The target is formamidopyrimidine-DNA glycosylase (MutM) from Thermomicrobium roseum.

Target sequence: PELPEVETIRRTLAPVLIGALVIGALRGEHPEDILLDPWPVFARRVRRHRIVALERRGKYLAARFEDGDRLVIHLGMTGELRLSHPATAPGKHCHLALVLRSLRPLPPSLVDQRQRFLLRYLDIRRFGRIALLDQAGWETFTARLGPEPLDPTLDPRALWSRLRERRTAIKAALLDQALLAGIGNIYADEALFQARLHPARRCQTLSLDEVERLLVALRTVLSAAIENAGTTIRDYRDGQGRAGSFQSRLQVYGKPAGTPCPRCGTGLARIRIAGRSSVFCPRCQPLH

Starting nanobody, numbered sequentially along the chain: EVQLVESGGGLVQPGGSLRLSCAASGFTFSDYIMGWFRQAPGQEREFVAAIIESGDSTNYSDSAEGRFTISRDNAKNTVYLQMNSLKPEDTGVYFCARGLMQMSEWGMDVWGQGTQVTVSS

This is the structural model for those sequences.
Amino acid sequence: PELPEVETIRRTLAPVLIGALVIGALRGEHPEDILLDPWPVFARRVRRHRIVALERRGKYLAARFEDGDRLVIHLGMTGELRLSHPATAPGKHCHLALVLRSLRPLPPSLVDQRQRFLLRYLDIRRFGRIALLDQAGWETFTARLGPEPLDPTLDPRALWSRLRERRTAIKAALLDQALLAGIGNIYADEALFQARLHPARRCQTLSLDEVERLLVALRTVLSAAIENAGTTIRDYRDGQGRAGSFQSRLQVYGKPAGTPCPRCGTGLARIRIAGRSSVFCPRCQPLH
Amino acid sequence: EVQLVESGGGLVQPGGSLRLSCAASGFTFSDYIMGWFRQAPGQEREFVAAIIESGDSTNYSDSAEGRFTISRDNAKNTVYLQMNSLKPEDTGVYFCARGLMQMSEWGMDVWGQGTQVTVSS
């Protein structure tokens, strides 16, 4: 999950989670592989806390409690947050769940007669992580992340100044969460295609105009992906268990080499940058 | 003090194999994800492989999948990278890292100094 998938999860979970009271937690298969806190500490600290906000920073989801503590979630590659009725079997790879009580009516398929429901964390590969952070911990953690690409106050000149200090490929820089938070392989390829920039372009060679174009492209692609509930290749689901639909709108990502460019018809090319496959149009995205 | 010390690099012909080791000290090794990264001259440091605390799950970059194997021995505080079918594009400095996130270098908080791997044709 990249920024659009995490934001879609945030938006689809928020109506259910905000205002809910955490009344307990349930162990699953391998909670110790997911939690940064020992189970007894985790279970005690979440109990009797009301969720007052559901926030996102980059690829991180944060449930903020009324006392300012945050439950911070990174989904890794295969993490999933799933709402379920308390009677529903957990399924494979469920590592923990929160037991919540809703303050508002929810469908009988989701809640029992006491308005209880579960938020389950599932993860096939167990590279996702869940941590409790107080406000100071959250501030320290987020200080390491770059600005949000969708923040309208992000100055293209500031981004350009940071890129001029780097001699690496622009795609590698876009994957660096310290430069811009939330961009991964899918949306880097799509944004570079839209901005007409070769993924191997060296960061220090980009003009201010090219950086402005890239930022506009990033915002356009990310916003469209959020409007289409994100991209599902295999596993991603939103907070209501639904697949995203943006995969049908992808222009370059995942296309075989030789596929006609949707803009000009030239066969798309594939190279590897920072260990990742990058698909681009050699005519639309010249290296120079 | 927390330290990661890589070893096992060297010069090898294309098609050859190397086994990298990373000795960890100064922390509870079994509490951390371990990873291998590499950096070729003029390139961004890139992810190669990661392994969770228990060793039960691993992840590989596209270029490493099928040729490299990450493993760990929690009793010896050591993580390994077995590299087979080496290619000239595998040349670079290989870094061991520990962390709580596995997919990018910002998720790693302690890094080794690196060991040079050269695959020369």

All structures and outcomes here are computed rather than measured, and real binding may differ.

Quick pass on phenylalanine in place of Ile33 in the binder's CDR1, with tyrosine in place of Asn59 in CDR2: the pair seems binding-neutral in the prediction. Ile33 rests against target Arg129, which the phenylalanine only grazes. Tyr59 keeps the asparagine's contacts with target Met77 and Phe127 but gives up its hydrogen bond to Arg125. Binder Gln102 newly meets target His74, perhaps offsetting these losses. The starting sequence remains the working design.

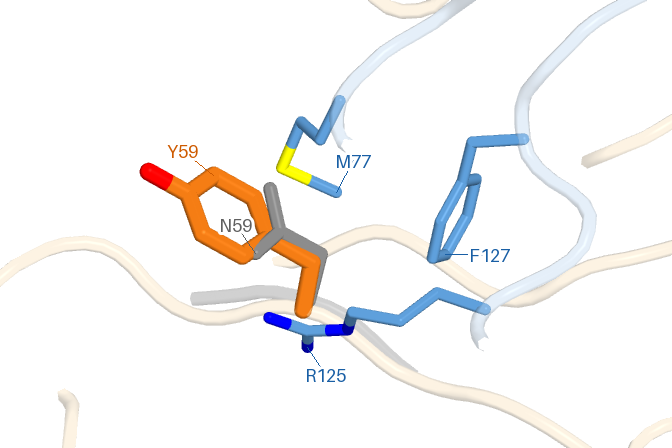
Tyrosine in place of Asn59, with the old side chain gray, the new one orange, and target Met77, Arg125 and Phe127 blue. The close-ups each come from a single predicted structure, whose polar contacts are dashed; some don't hold up in repeat predictions, and the text doesn't count them.

Predicted engagement of the target by the variant with glutamine in place of Ile33 and methionine in place of CDR3's Trp106 wanes sharply. Before the swaps, Ile33 lies against target Arg129 and Trp106 just brushes target Gln177. Afterward the binder cannot be placed reliably, so there are no new contacts to interpret and neither swap can be singled out. Both are dropped.

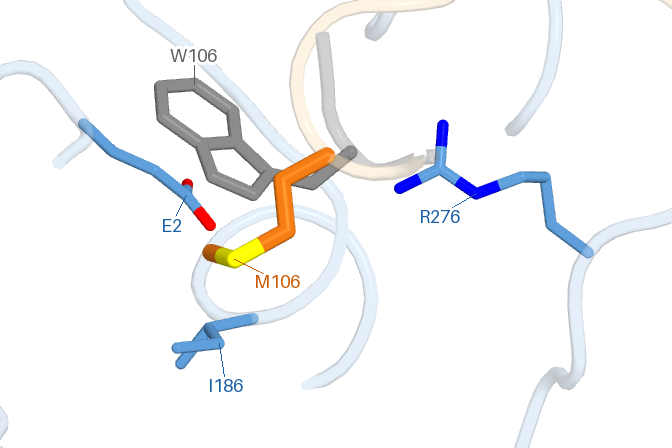
Methionine in place of Trp106, with the old binder laid onto the new pose and target Glu2, Ile186 and Arg276 drawn.

Applied to the working design, glutamine in place of Ile33 with phenylalanine in place of Ile52 strongly disfavors predicted binding. Ile52, in CDR2, sits against target Arg126 and Phe127, while the variant again has no trustworthy position on the target. Glutamine at 33 is common to this step and the previous one, which suggests that a polar amide substitutes poorly for the nonpolar contact with target Arg129, though it is not tested alone. Neither swap is kept.

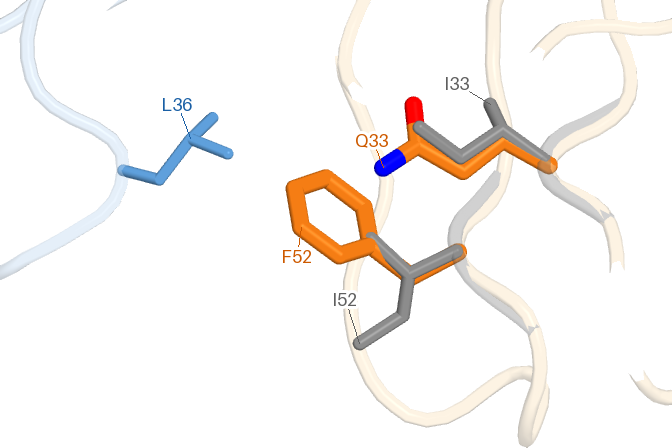
Phenylalanine in place of Ile52 and glutamine in place of Ile33, with the old binder laid onto the new pose and target Leu36 drawn.

If we introduce methionine in place of Ile33 and glutamate in place of CDR3's Leu100, what we see is tighter predicted binding. Position 33 trades its contact with target Arg129 for one with Phe127, whose aromatic ring is a natural partner for a flexible, sulfur-containing side chain. Leu100 touches target Leu36, whereas Glu100 finds no lasting partner in this structure. The methionine is thus easier to rationalize, but the gain belongs to the pair, and both enter the working design.

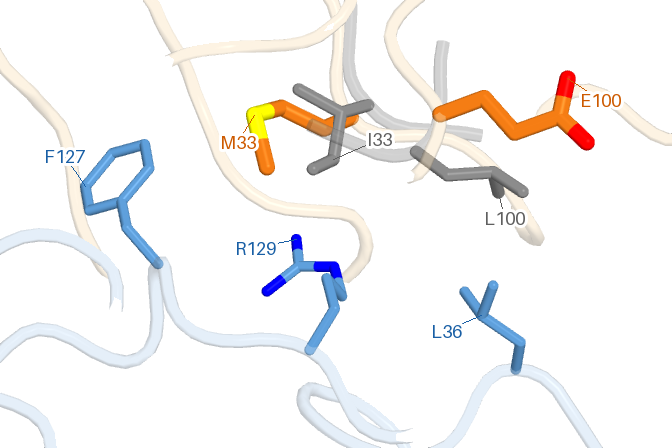
Methionine in place of Ile33 and glutamate in place of Leu100, with target Leu36, Phe127 and Arg129.

Next to the working design, the variant with asparagine in place of Met101 is predicted to bind the target worse. This CDR3 methionine lies against target Leu36 and Tyr60, but the shorter, polar asparagine hardly reaches Leu36, and the binder shifts. Its framework Glu44 loses hold of target Thr168, Ala169 and Arg202. New contacts from binder Ser57, Asp62 and Ser63 to target Arg125, Ser277 and Arg272, respectively, apparently do not compensate. Position 101 may act as a hydrophobic anchor, and the methionine stays.

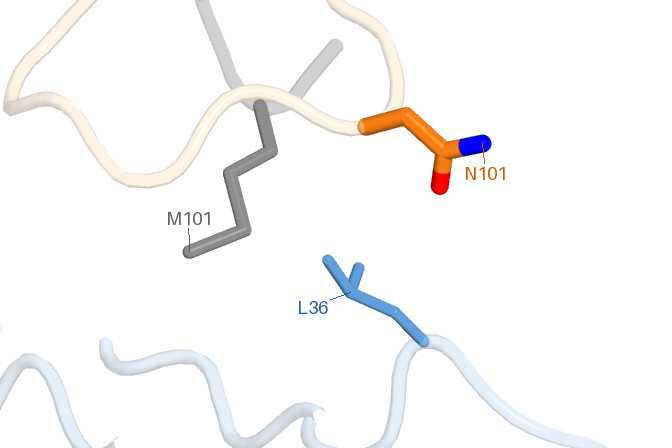
Asparagine in place of Met101, with the old binder laid onto the new pose and target Leu36 drawn.

With lysine in place of Glu53 in CDR2, predicted affinity for the target goes up. The glutamate forms a salt bridge with target Arg129, but it also sits near the negative charge of target Asp33. Lysine gives up the bridge, settles against that aspartate and hydrogen-bonds to the backbone of target Glu32 and Leu35. Relieving the repulsion and offering a donor to this acidic loop seem to be worth more than the lost bridge. Lys53 is carried forward.

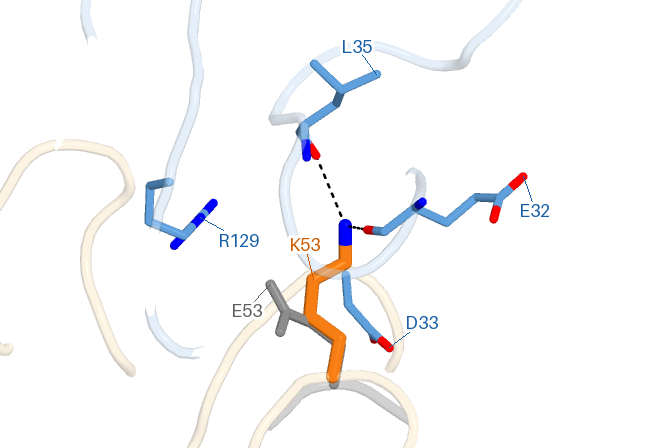
Lysine in place of Glu53, with target Glu32, Asp33, Leu35 and Arg129.

Quick pass on isoleucine in place of CDR2's Ser57 and phenylalanine in place of Met101: the pair seems to hurt predicted binding badly. Met101 now touches only target Leu36, and the phenylalanine extends that to Tyr60, Arg129, Ala131 and Phe141. Ile57 leans on target Arg125, Arg126 and Phe127, but the serine's hydrogen bond to the Arg125 backbone is gone. Nearby, binder Ser54 and Thr58 lose backbone hydrogen bonds to target Asp33 and Arg125, and binder Asp56 no longer rests on Arg126. Disruption of this polar CDR2 network may outweigh the added packing, although the two swaps cannot be separated. Both are discarded.

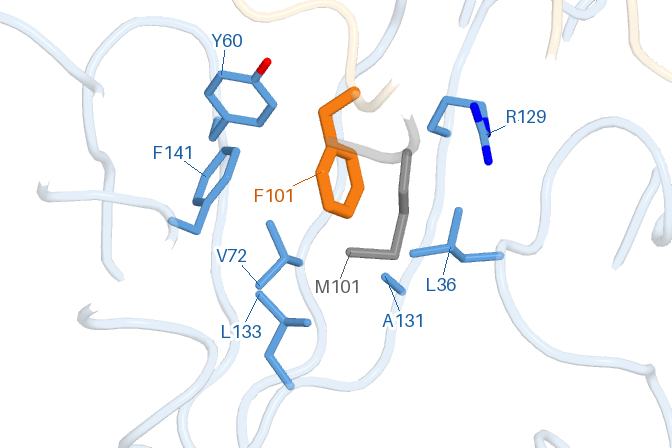
Phenylalanine in place of Met101, with target Leu36, Tyr60, Val72, Arg129, Ala131, Leu133 and Phe141.

Modelled engagement of the target by the variant with aspartate in place of Asn59 persists essentially unchanged. The two side chains are nearly the same shape, and both touch target Met77 and Phe127. The hydrogen bond to target Arg125 becomes a salt bridge, whose benefit may be cancelled by the cost of stripping water from a charge. Added contacts elsewhere, including binder Phe47 against target Arg276, bring no evident gain. Asn59 is retained.

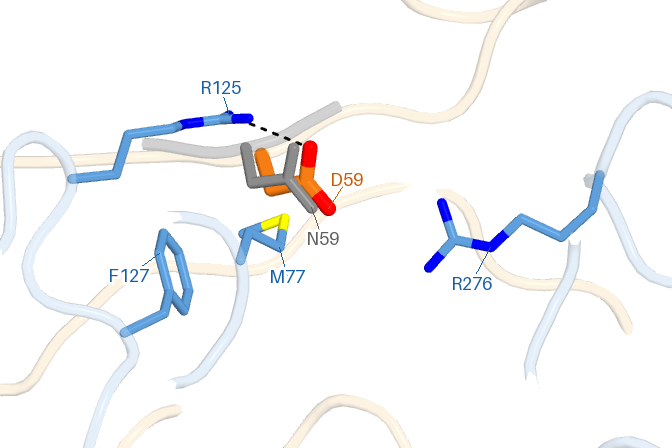
Aspartate in place of Asn59, with target Met77, Arg125, Phe127 and Arg276.

Applied to the working design, tryptophan in place of Asn59 with phenylalanine in place of Met101 disfavors computed binding. Trp59 covers target Met77, Arg125 and Phe127 without the hydrogen bond to Arg125. Phe101 reaches target Tyr60, Arg129, Ala131 and Phe141 but leaves Leu36, and binder Asp56 again loses its packing against target Arg126. Phe101 has now appeared in two losing pairs, which raises suspicion without isolating it, and the contacts give no clear cause. The working design is unchanged.

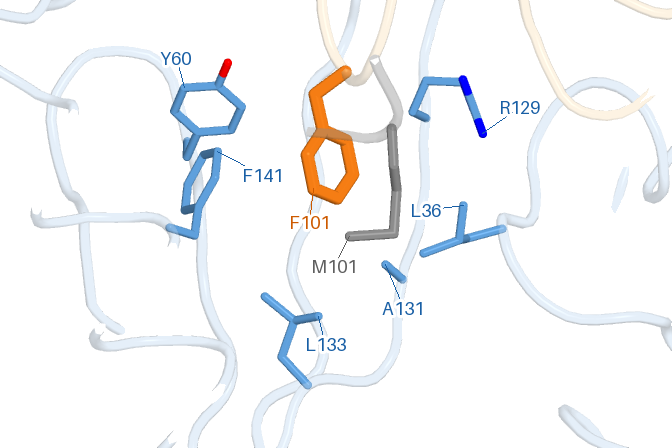
Phenylalanine in place of Met101, with target Leu36, Tyr60, Arg129, Ala131, Leu133 and Phe141.

If we introduce aspartate in place of Met33, what we see is looser predicted binding. In the working design, the methionine now spans target Phe127 and Arg129. The aspartate makes a salt bridge with Arg129 but abandons Phe127, and binder Ser54 loses its backbone hydrogen bond to the target's own Asp33. Although CDR3 picks up some contacts, the result suggests that nonpolar packing at binder position 33 matters more than pairing with the arginine's charge. Met33 stays.

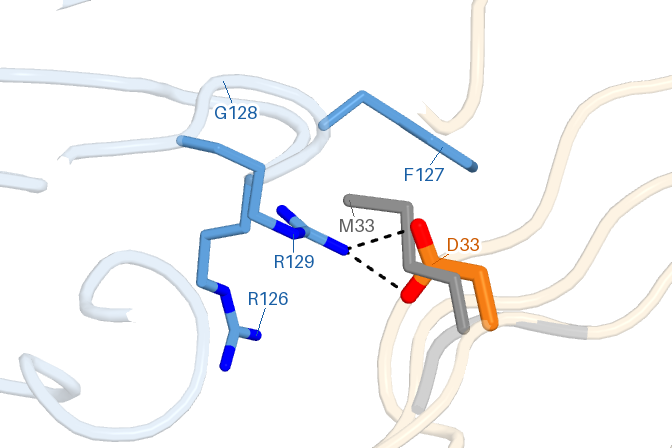
Aspartate in place of Met33, with target Arg126, Phe127, Gly128 and Arg129.

Next to the working design, the variant with tryptophan in place of Met101 and tyrosine in place of Met103 is predicted to bind the target far better. Where Met101 touches only target Leu36, the broad indole also covers Tyr60, Val72, His74, Arg129 and Ala131 on the target's strands, and Phe141 on a helix. Position 103 exchanges a backbone hydrogen bond to target Tyr60 for packing against Met77 and Phe127. Binder Trp106 also gains contact with target Leu145 and Ala178. The two aromatics plausibly seat CDR3 across a largely hydrophobic surface, though their separate shares are unknown. Both join the working design.

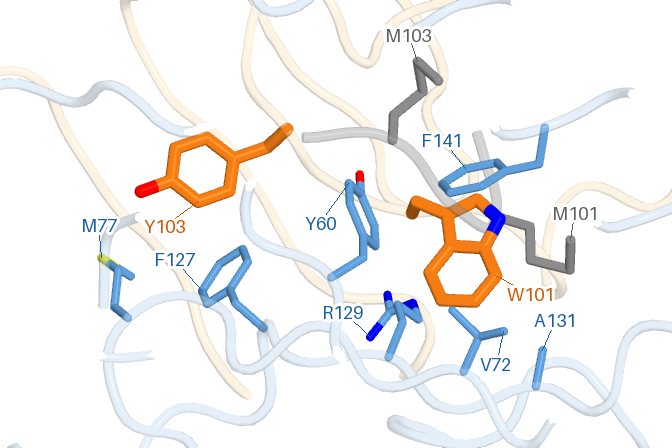
Tryptophan in place of Met101 and tyrosine in place of Met103, with target Tyr60, Val72, Met77, Phe127, Arg129, Ala131 and Phe141.

With tryptophan in place of Asn59 and serine in place of CDR3's Gln102, expected affinity for the target holds about steady. Trp59 again replaces the hydrogen bond to target Arg125 with packing, while staying against Met77 and Phe127. Gln102 hydrogen-bonds to target Tyr60 and rests on His74, both of which the short serine only skims. Elsewhere, binder Trp101 gains a backbone hydrogen bond to target His74, and binder Thr58 loses one to Arg125. Gains and losses may roughly cancel, and neither swap is adopted.

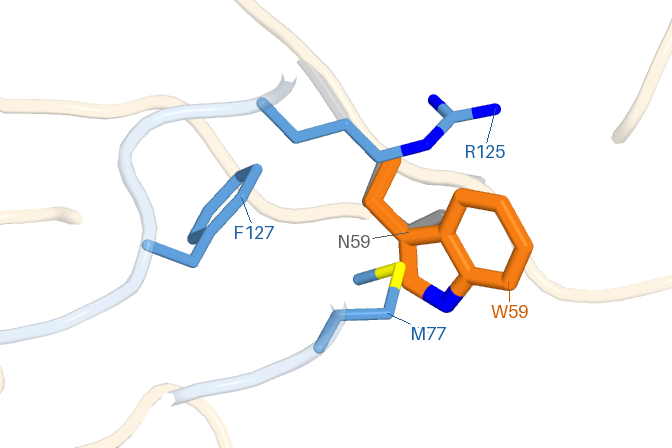
Tryptophan in place of Asn59, with target Met77, Arg125 and Phe127.

Quick pass on aspartate in place of Glu100: it seems binding-neutral as modelled. Glu100 by now touches target Leu36 and makes a backbone hydrogen bond to Arg129. Aspartate keeps that bond, loses Leu36 and forms a salt bridge with target Arg144, while the bridge between binder Glu44 and target Arg202 disappears. This looks like an even trade, and Glu100 remains.

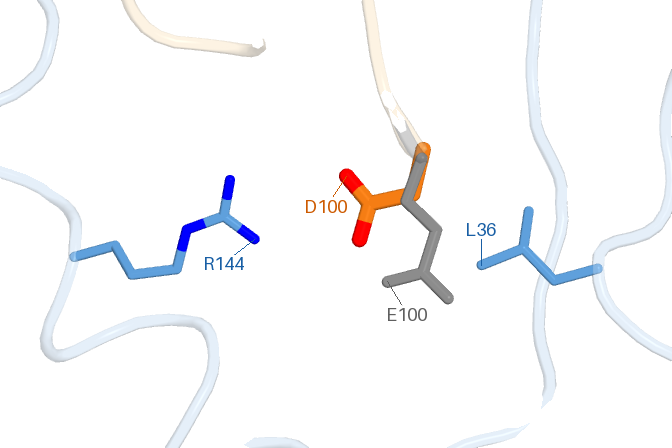
Aspartate in place of Glu100, with target Leu36 and Arg144.

Predicted engagement of the target by the variant with arginine in place of Glu100 stays much the same. Despite the reversed charge, arginine preserves both the contact with target Leu36 and the backbone hydrogen bond to Arg129. Glutamate, aspartate and arginine all make that bond, so the main chain probably matters more here than the charge. The swap is not kept.

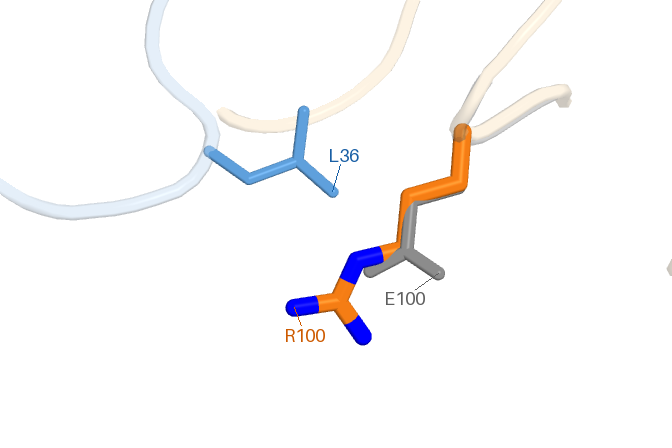
Arginine in place of Glu100, with target Leu36.

The best design overall carries Met33, Lys53, Glu100, Trp101 and Tyr103. It is predicted to bind far better than the start, and its interface is modelled with confidence.

Final sequence: EVQLVESGGGLVQPGGSLRLSCAASGFTFSDYMMGWFRQAPGQEREFVAAIIKSGDSTNYSDSAEGRFTISRDNAKNTVYLQMNSLKPEDTGVYFCARGEWQYSEWGMDVWGQGTQVTVSS

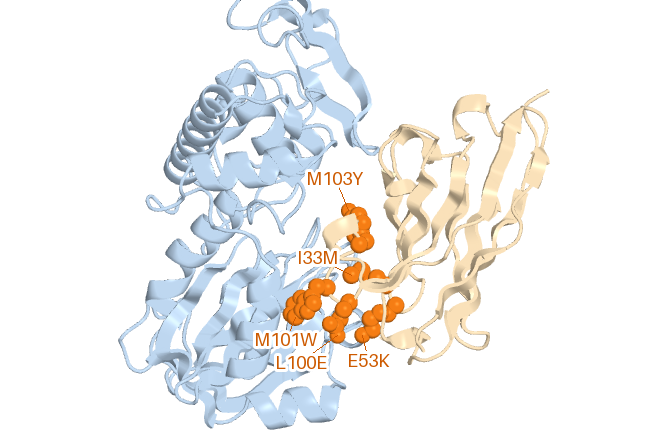
The whole final complex, with the target pale blue, the binder pale orange and the side chains that differ from the start as orange spheres.

Against this target, the predictions favor an aromatic CDR3. Trp101 spreads over the surface around target Tyr60, Val72 and Phe141, paired with Tyr103 against Met77 and Phe127, while Trp106 extends the interface toward target Leu145 and Ala178. In CDR1, they favor a flexible nonpolar residue such as methionine at 33, beside target Phe127 and Arg129. In CDR2, they favor lysine at 53 facing the target's acidic loop, with Ile52 against Phe127 and the polar run from Ser54 to Asn59 bonded to target Asp33, Arg125 and Arg126. Framework Glu44 and Glu46 add salt bridges to target Arg202 and Arg272, though neither is varied. Binder position 100 accepts either charge, and 59 shows some tolerance.

The predictions disfavor an acid at binder position 33 or 53 and a small polar residue such as asparagine at 101. Glutamine at 33, phenylalanine at 52 or 101, isoleucine at 57 and methionine at 106 also warrant caution, though each appears only in paired swaps. Added bulk seems to pay when it fits the target's hydrophobic surface and leaves the CDR2 contacts intact.